The binder covered a helical surface on a CdvA-like coiled-coil domain-containing protein from the TACK group, where hydrophobic side chains lay among charged and polar ones. It was a nanobody of 119 residues, numbered here sequentially along the chain rather than by an antibody scheme.

Target sequence: MSVLNKIKSFFTKLFGTKQSAVGTVVEEKKEMHPLEVKMRELLKEKEIIRAEIENLEKLYDSGSITAMEHDKLMREKINKILEINREIAEIKRQLATEGILV

Starting nanobody: QVKLQESGGGLVQPGESLTLSCAVSVRRLFLYTFGWYRQAPGKQREMVASILGNGAIDYLDSVKGRFTVSRDNTKNTVKLQMNSLKPEDTAIYYCNAGSVLGDDSESYWGQGTQVTVSS

Co-folded model of the target and the binder:
């Protein structure tokens, strides 16, 4: 093994490792992609509606609302959830084309 | 855990009808999107019909006008009415369910029922 190869190997190992540790190229600016921000907001909205659906189910199971009232209110909530699911799926598709996996 | 059980498959002549039924272990079917899928020998499984939690329905183009999907909340069943059957409809038919509230990656499948249309 030549001395030259040892020198090259040493510099590659040293600069590769030390450069990554010391000269950190990327300090994440902690900014989220706008679509990631929107998706987070949609997920929060979905969780609120999920809680509302669970409460409607409890009211129906206890007899506190009629079947007609339950059907009307539940249909409205399900429609909103389905719309949110479409928006999230579209955001995920767009982020994937930009190389961002969520 | 959702369990699905298909029934109603069989051997029929072209032009005849069959009704497939899927018994569902959950009471509130509107919390799920249901689909009927089919897989013919040597082919990939394909969606034939779907019914969303809100009642919206979609069909594979080649079955529009011949097939009708429905759900019955009182009997906890999802049905596929298949009219004017053709030899190319021969396949194993599967019922599928996915929770509207949950992650889309979670879905449940039945065992399948064979439909054979003689040629």

Every structure was predicted, and every binding outcome was computed from those structures, not measured. Each mutant was made from, and compared with, the best design so far, called the parent. All replacements were in the nanobody.

## Positions 27 and 31

Valine in place of Arg27, with arginine in place of Leu31, was predicted to impair binding. Both CDR1 residues had only grazed the target, Arg27 at Tyr60 and Asp61, and Leu31 at Ile53 and Ile78. The mutant could not be placed reliably. A charge beside the target's isoleucines may have been costly, though either replacement could have been responsible.

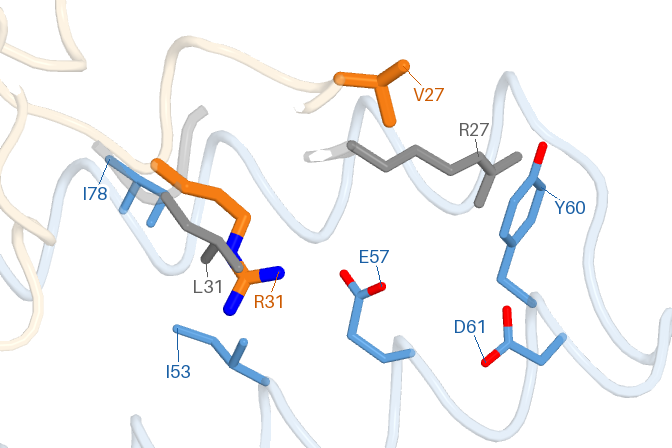
Valine at 27 and arginine at 31 near target Ile53, Tyr60, Asp61 and Ile78, with old side chains gray, new ones orange and target residues blue. The close-ups each come from a single predicted structure, whose polar contacts are dashed; the discussion ignores those that don't recur across predictions.

## Positions 28 and 100

With leucine in place of Arg28 and proline in place of Val100, computed binding went down. Arg28 had formed salt bridges to target Glu57 and Asp61. Val100, in CDR3, had nestled against target Ile78, Ile81 and Leu82, with a backbone hydrogen bond to Asn85. Leucine lacks a charge and proline lacks a backbone NH, so either might explain why no dependable pose emerged.

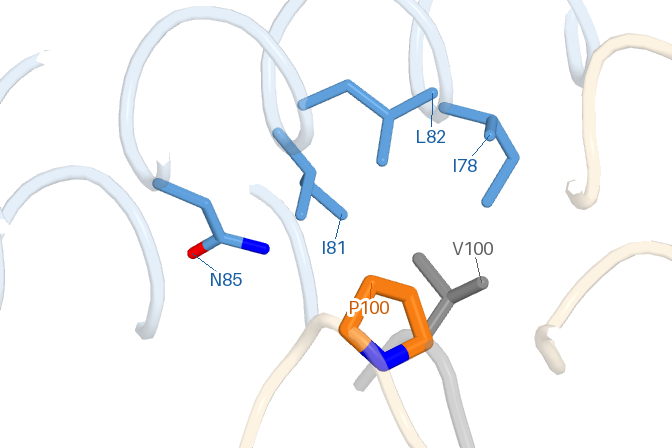
Proline in place of Val100, with target Ile78, Ile81, Leu82 and Asn85.

## Positions 31 and 101

A mutant with tyrosine in place of Leu31 and arginine in place of Leu101 was less likely to bind, by the model, and its position was uncertain. Leu101 had rested on target Ile53 and hydrogen-bonded through its backbone to Arg50. Another arginine there might have been repelled, or the tyrosine might have crowded the target.

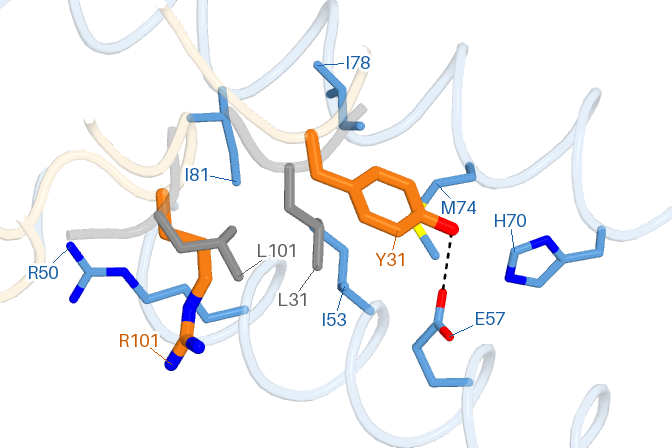
Tyrosine at 31 and arginine at 101, with target Arg50, Ile53, Met74 and Ile78.

## Position 28

Tryptophan in place of Arg28 left computed binding about the same. The salt bridges vanished, but the ring lay against target Glu57, Tyr60 and His70 and hydrogen-bonded to Glu57. The new contacts apparently made up for the lost charge. The starting design remained the parent.

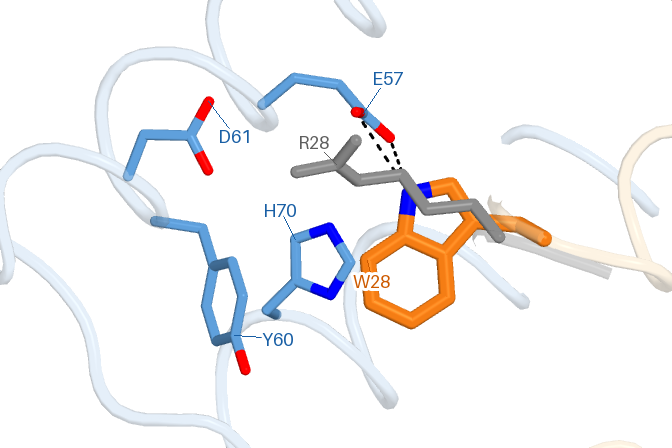
Tryptophan in place of Arg28, with target Glu57, Tyr60, Asp61 and His70.

## Position 100

Serine in place of Val100 was predicted to impair binding, and the model found no convincing pose. This replacement came alone, so the loss belonged to position 100. A small polar side chain probably could not cover target Ile78, Ile81 and Leu82 as valine had.

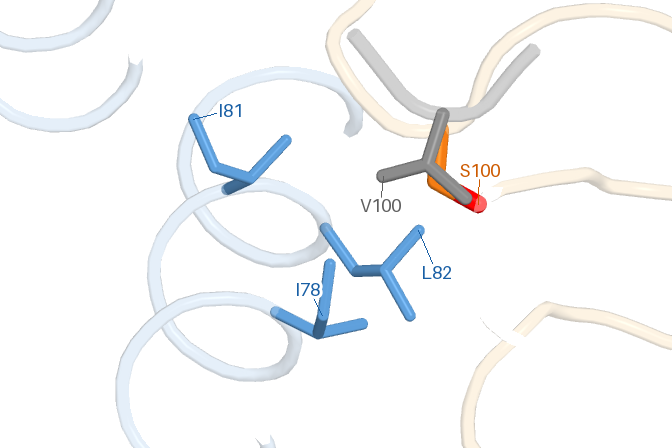
Serine in place of Val100, with target Ile78, Ile81 and Leu82.

## Positions 33 and 107

Asparagine in place of Thr33, with glutamine in place of Ser107, made the nanobody more likely to bind, by the model. Neither original residue had kept steady contact with the target. Asn33 now brushed target Leu82, while Gln107 still made no lasting contact, which hardly explained the gain. This mutant became the parent.

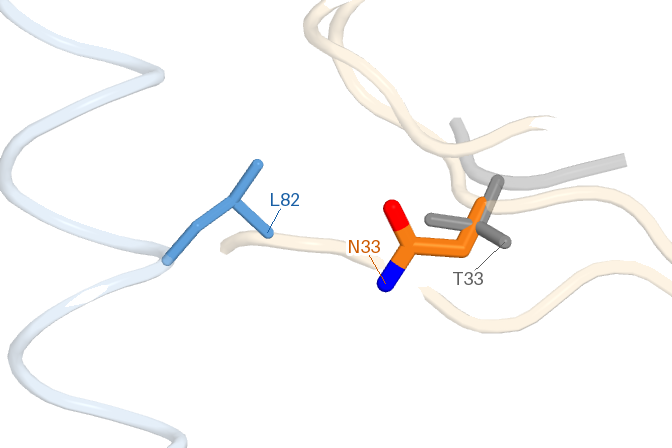
Asparagine in place of Thr33, with target Leu82.

## Positions 30, 31 and 53

With isoleucine in place of Phe30, tyrosine in place of Leu31 and lysine in place of Gly53, computed binding went down sharply. The parent's Phe30 had leaned on target His70, Met74 and Ile78, and its Leu31 and Gly53 had both skimmed Ile78. The mutant had no trustworthy pose. Larger side chains at 31 and 53 may have lacked room, but none was tested alone.

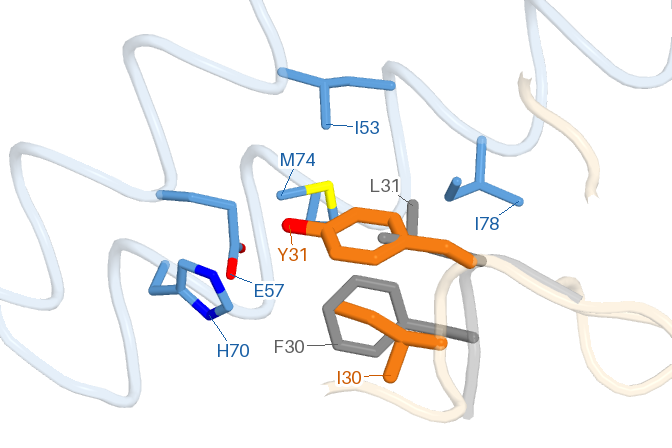
Isoleucine at 30 and tyrosine at 31, laid onto the parent's pose, with target Ile53, His70, Met74 and Ile78.

## Position 100 again

Isoleucine in place of Val100 was predicted to improve binding. It kept the contacts with target Ile78, Ile81, Leu82 and Asn85 and added a backbone hydrogen bond to Lys46, although the nanobody's Phe30 lost its contact with target His70. Isoleucine is branched like valine but a carbon larger, and it probably filled this hydrophobic patch better. The replacement was carried forward.

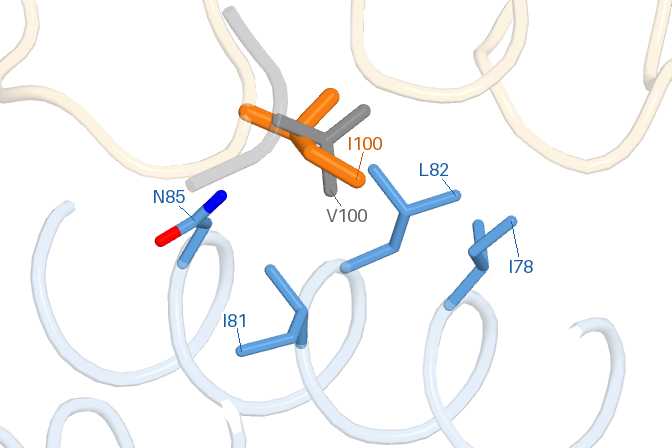
Isoleucine in place of Val100, with target Ile78, Ile81, Leu82 and Asn85.

## Position 104

Proline in place of Asp104 made little difference to predicted binding. A salt bridge to target Lys92 gave way to glancing contacts with Lys46 and Asn85. In CDR1, Leu31 settled onto target Ile53, while Arg27 lost a salt bridge to target Asp61. Gains and losses seemed to cancel, and the parent stayed.

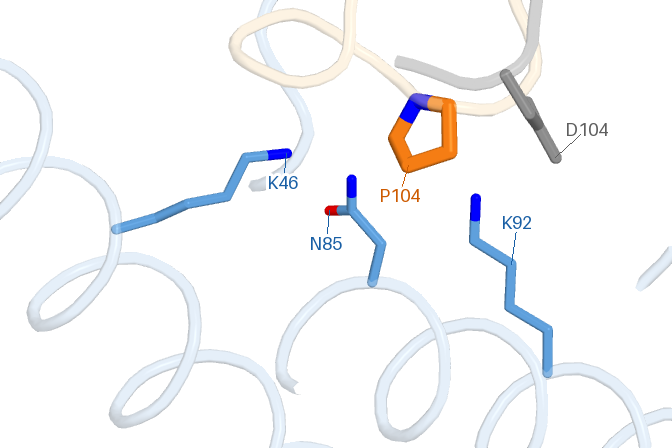
Proline in place of Asp104, with target Lys46, Asn85 and Lys92.

## Positions 29, 53 and 104

With phenylalanine in place of Leu29, alanine in place of Gly53 and proline in place of Asp104, computed binding went up. Phe29 and Pro104 had no steady target contacts, and Ala53, like the glycine, only brushed target Ile78 and Leu82.

Elsewhere, Leu31 settled against target Ile53 and Ile78, and Arg28 gained a salt bridge to target Glu54. Phe30 left target Ile78, and the bridges from Arg27 and position 104 were lost. Since the proline alone had been neutral, Phe29 or Ala53 probably contributed, perhaps by shifting CDR1. All three replacements entered the new parent.

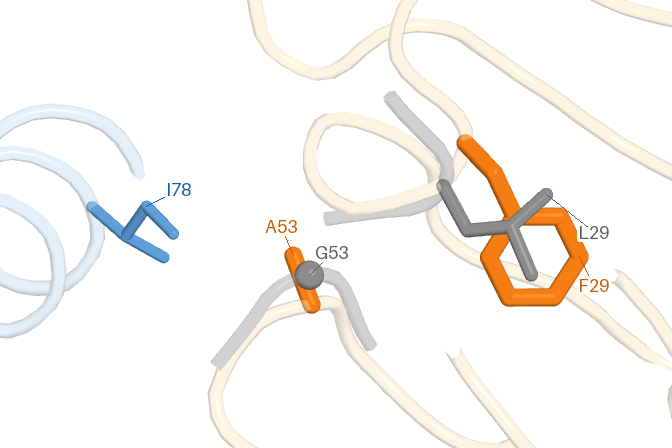
Phenylalanine at 29 and alanine at 53, with target Ile78.

## Position 102

Glutamine in place of Gly102 left the nanobody about as likely to bind, by the model. Glycine had grazed target Lys46, and glutamine also reached Arg50, just as lightly. Neighboring Asp103 picked up a salt bridge to target Lys92, with no evident benefit. The replacement was not kept.

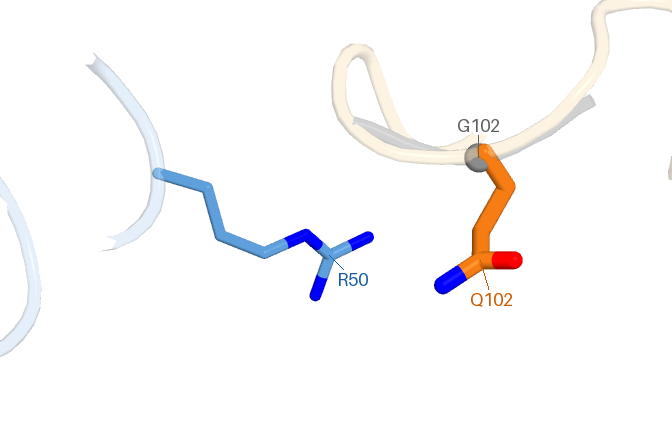
Glutamine in place of Gly102, with target Arg50.

## Position 30

With serine in place of Phe30, computed binding held steady. The ring's contact with target Met74 disappeared, and serine made only faint contact with Ile78. Although it looked like a useful hydrophobic contact, the ring apparently contributed little in this parent, which was retained.

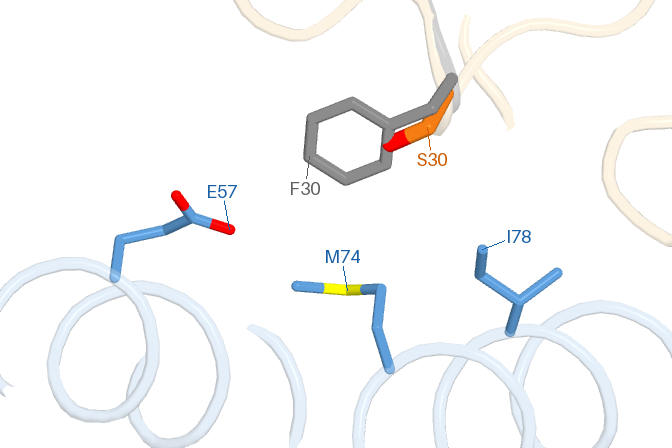
Serine in place of Phe30, with target Glu57, Met74 and Ile78.

## Position 30 again

Methionine in place of Phe30 was predicted neither to improve nor to impair binding. It lay against target Met74, as phenylalanine had. Keeping that contact and losing it had now given similar results, which suggested a tolerant position. Phe30 stayed.

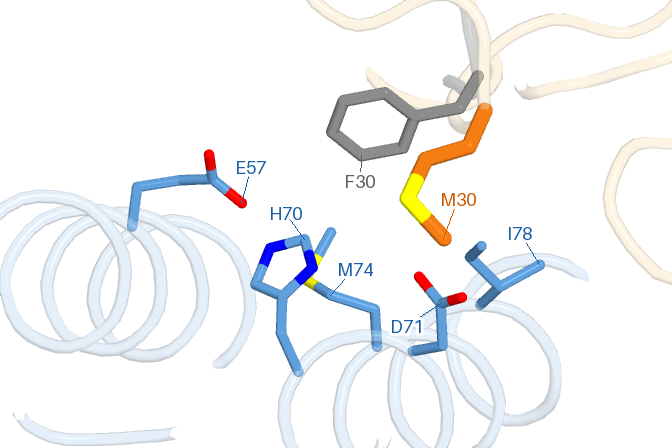
Methionine in place of Phe30, with target His70, Met74 and Ile78.

## Positions 100 and 101

Glutamine in place of Ile100, with tyrosine in place of Leu101, made the nanobody far less likely to bind, by the model, and left its placement unresolved. In the parent, Ile100 had covered target Ile78, Ile81 and Leu82, with Leu101 against Arg50 and Ile81. A polar amide probably suited that patch poorly, echoing the serine result, and tyrosine's bulk may have added to the loss.

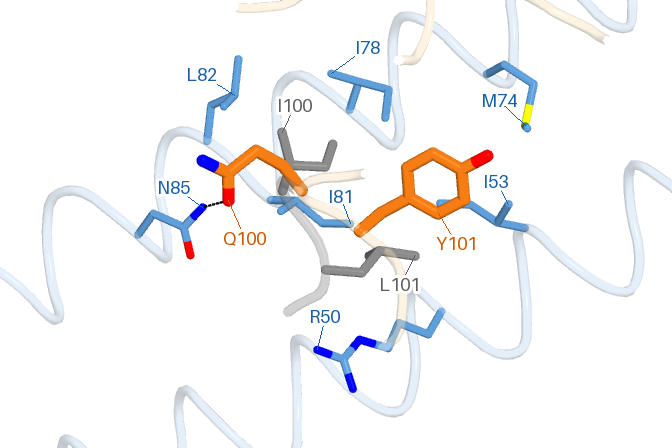
Glutamine at 100 and tyrosine at 101, with target Arg50, Ile78, Ile81 and Leu82.

## Positions 30, 56 and 102

Serine in place of Phe30, valine in place of Ala56 and serine in place of Gly102 together left computed binding essentially unchanged. Ser30 again traded target Met74 for a light touch on Ile78. Position 56 still had no steady contact, and 102 still just grazed target Lys46. The parent was kept.

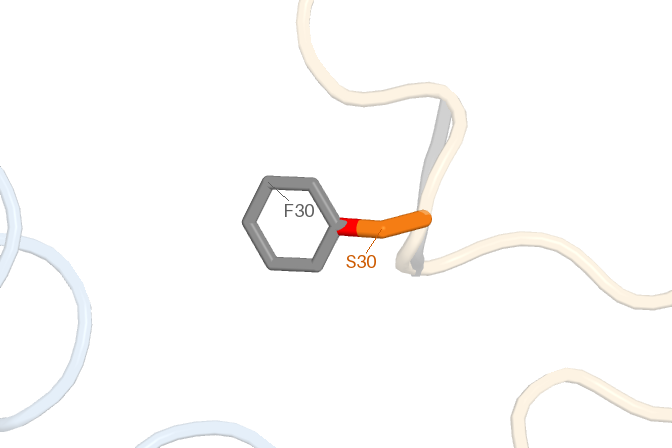
Serine in place of Phe30, with the parent laid onto the mutant's pose and no target residue close enough to draw.

## Position 54

Isoleucine in place of Asn54 was predicted to impair binding severely. This CDR2 asparagine had hydrogen-bonded to target Asn79 while resting on Leu82, and the mutant could not be positioned with confidence. Isoleucine's side chain cannot make that bond, and its branching may also have strained the loop.

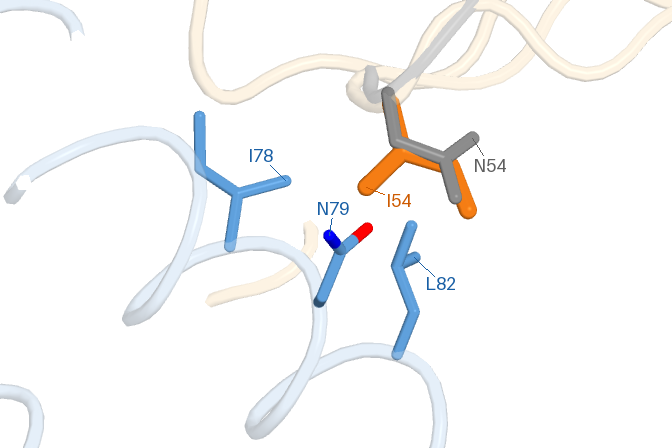
Isoleucine in place of Asn54, laid onto the parent's pose, with target Ile78, Asn79 and Leu82.

## Positions 31, 100 and 101

With tryptophan in place of Leu31, glutamine in place of Ile100 and aspartate in place of Leu101, computed binding went down steeply, and no reliable pose remained. The original residues had together covered target Ile53, Ile78, Ile81 and Leu82. Aspartate might have paired with target Arg50, but any such benefit was probably outweighed by lost hydrophobic packing or a crowded tryptophan.

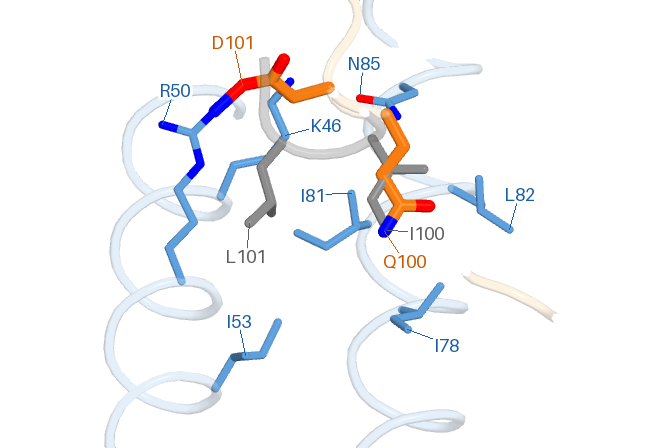
Glutamine at 100 and aspartate at 101, with target Arg50, Ile53, Ile78, Ile81 and Leu82.

## What the predictions favored

The best design was the last parent, carrying Phe29, Asn33, Ala53, Ile100, Pro104 and Gln107. By the model, it was far more likely to bind than the starting nanobody, and its interface was predicted with confidence.

Final nanobody: QVKLQESGGGLVQPGESLTLSCAVSVRRFFLYNFGWYRQAPGKQREMVASILANGAIDYLDSVKGRFTVSRDNTKNTVKLQMNSLKPEDTAIYYCNAGSILGDPSEQYWGQGTQVTVSS

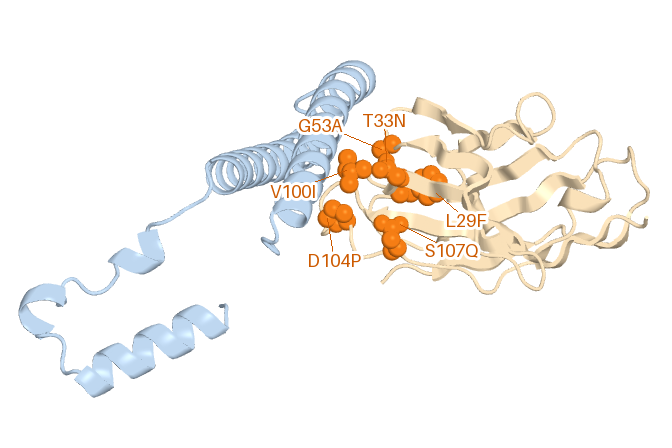
The final complex, with the target pale blue, the nanobody pale orange and side chains that differ from the start as orange spheres.

The predictions favored a branched hydrophobic side chain at nanobody position 100, isoleucine over valine, covering target Ile78, Ile81 and Leu82. Leucines at 31 and 101 extended that cover to target Ile53 and Arg50, while the backbone at 100 and 101 hydrogen-bonded to target Lys46, Asn85 and Arg50. At 54 they favored asparagine, paired with target Asn79. Position 28 accepted either arginine, facing target Glu54 and Glu57, or, in the starting design, tryptophan. Positions 30 and 102 tolerated varied side chains.

The clearest things to avoid were a small polar residue at 100 and isoleucine at 54. Charged or aromatic residues at 31 and 101 also accompanied predicted losses, though always alongside other replacements.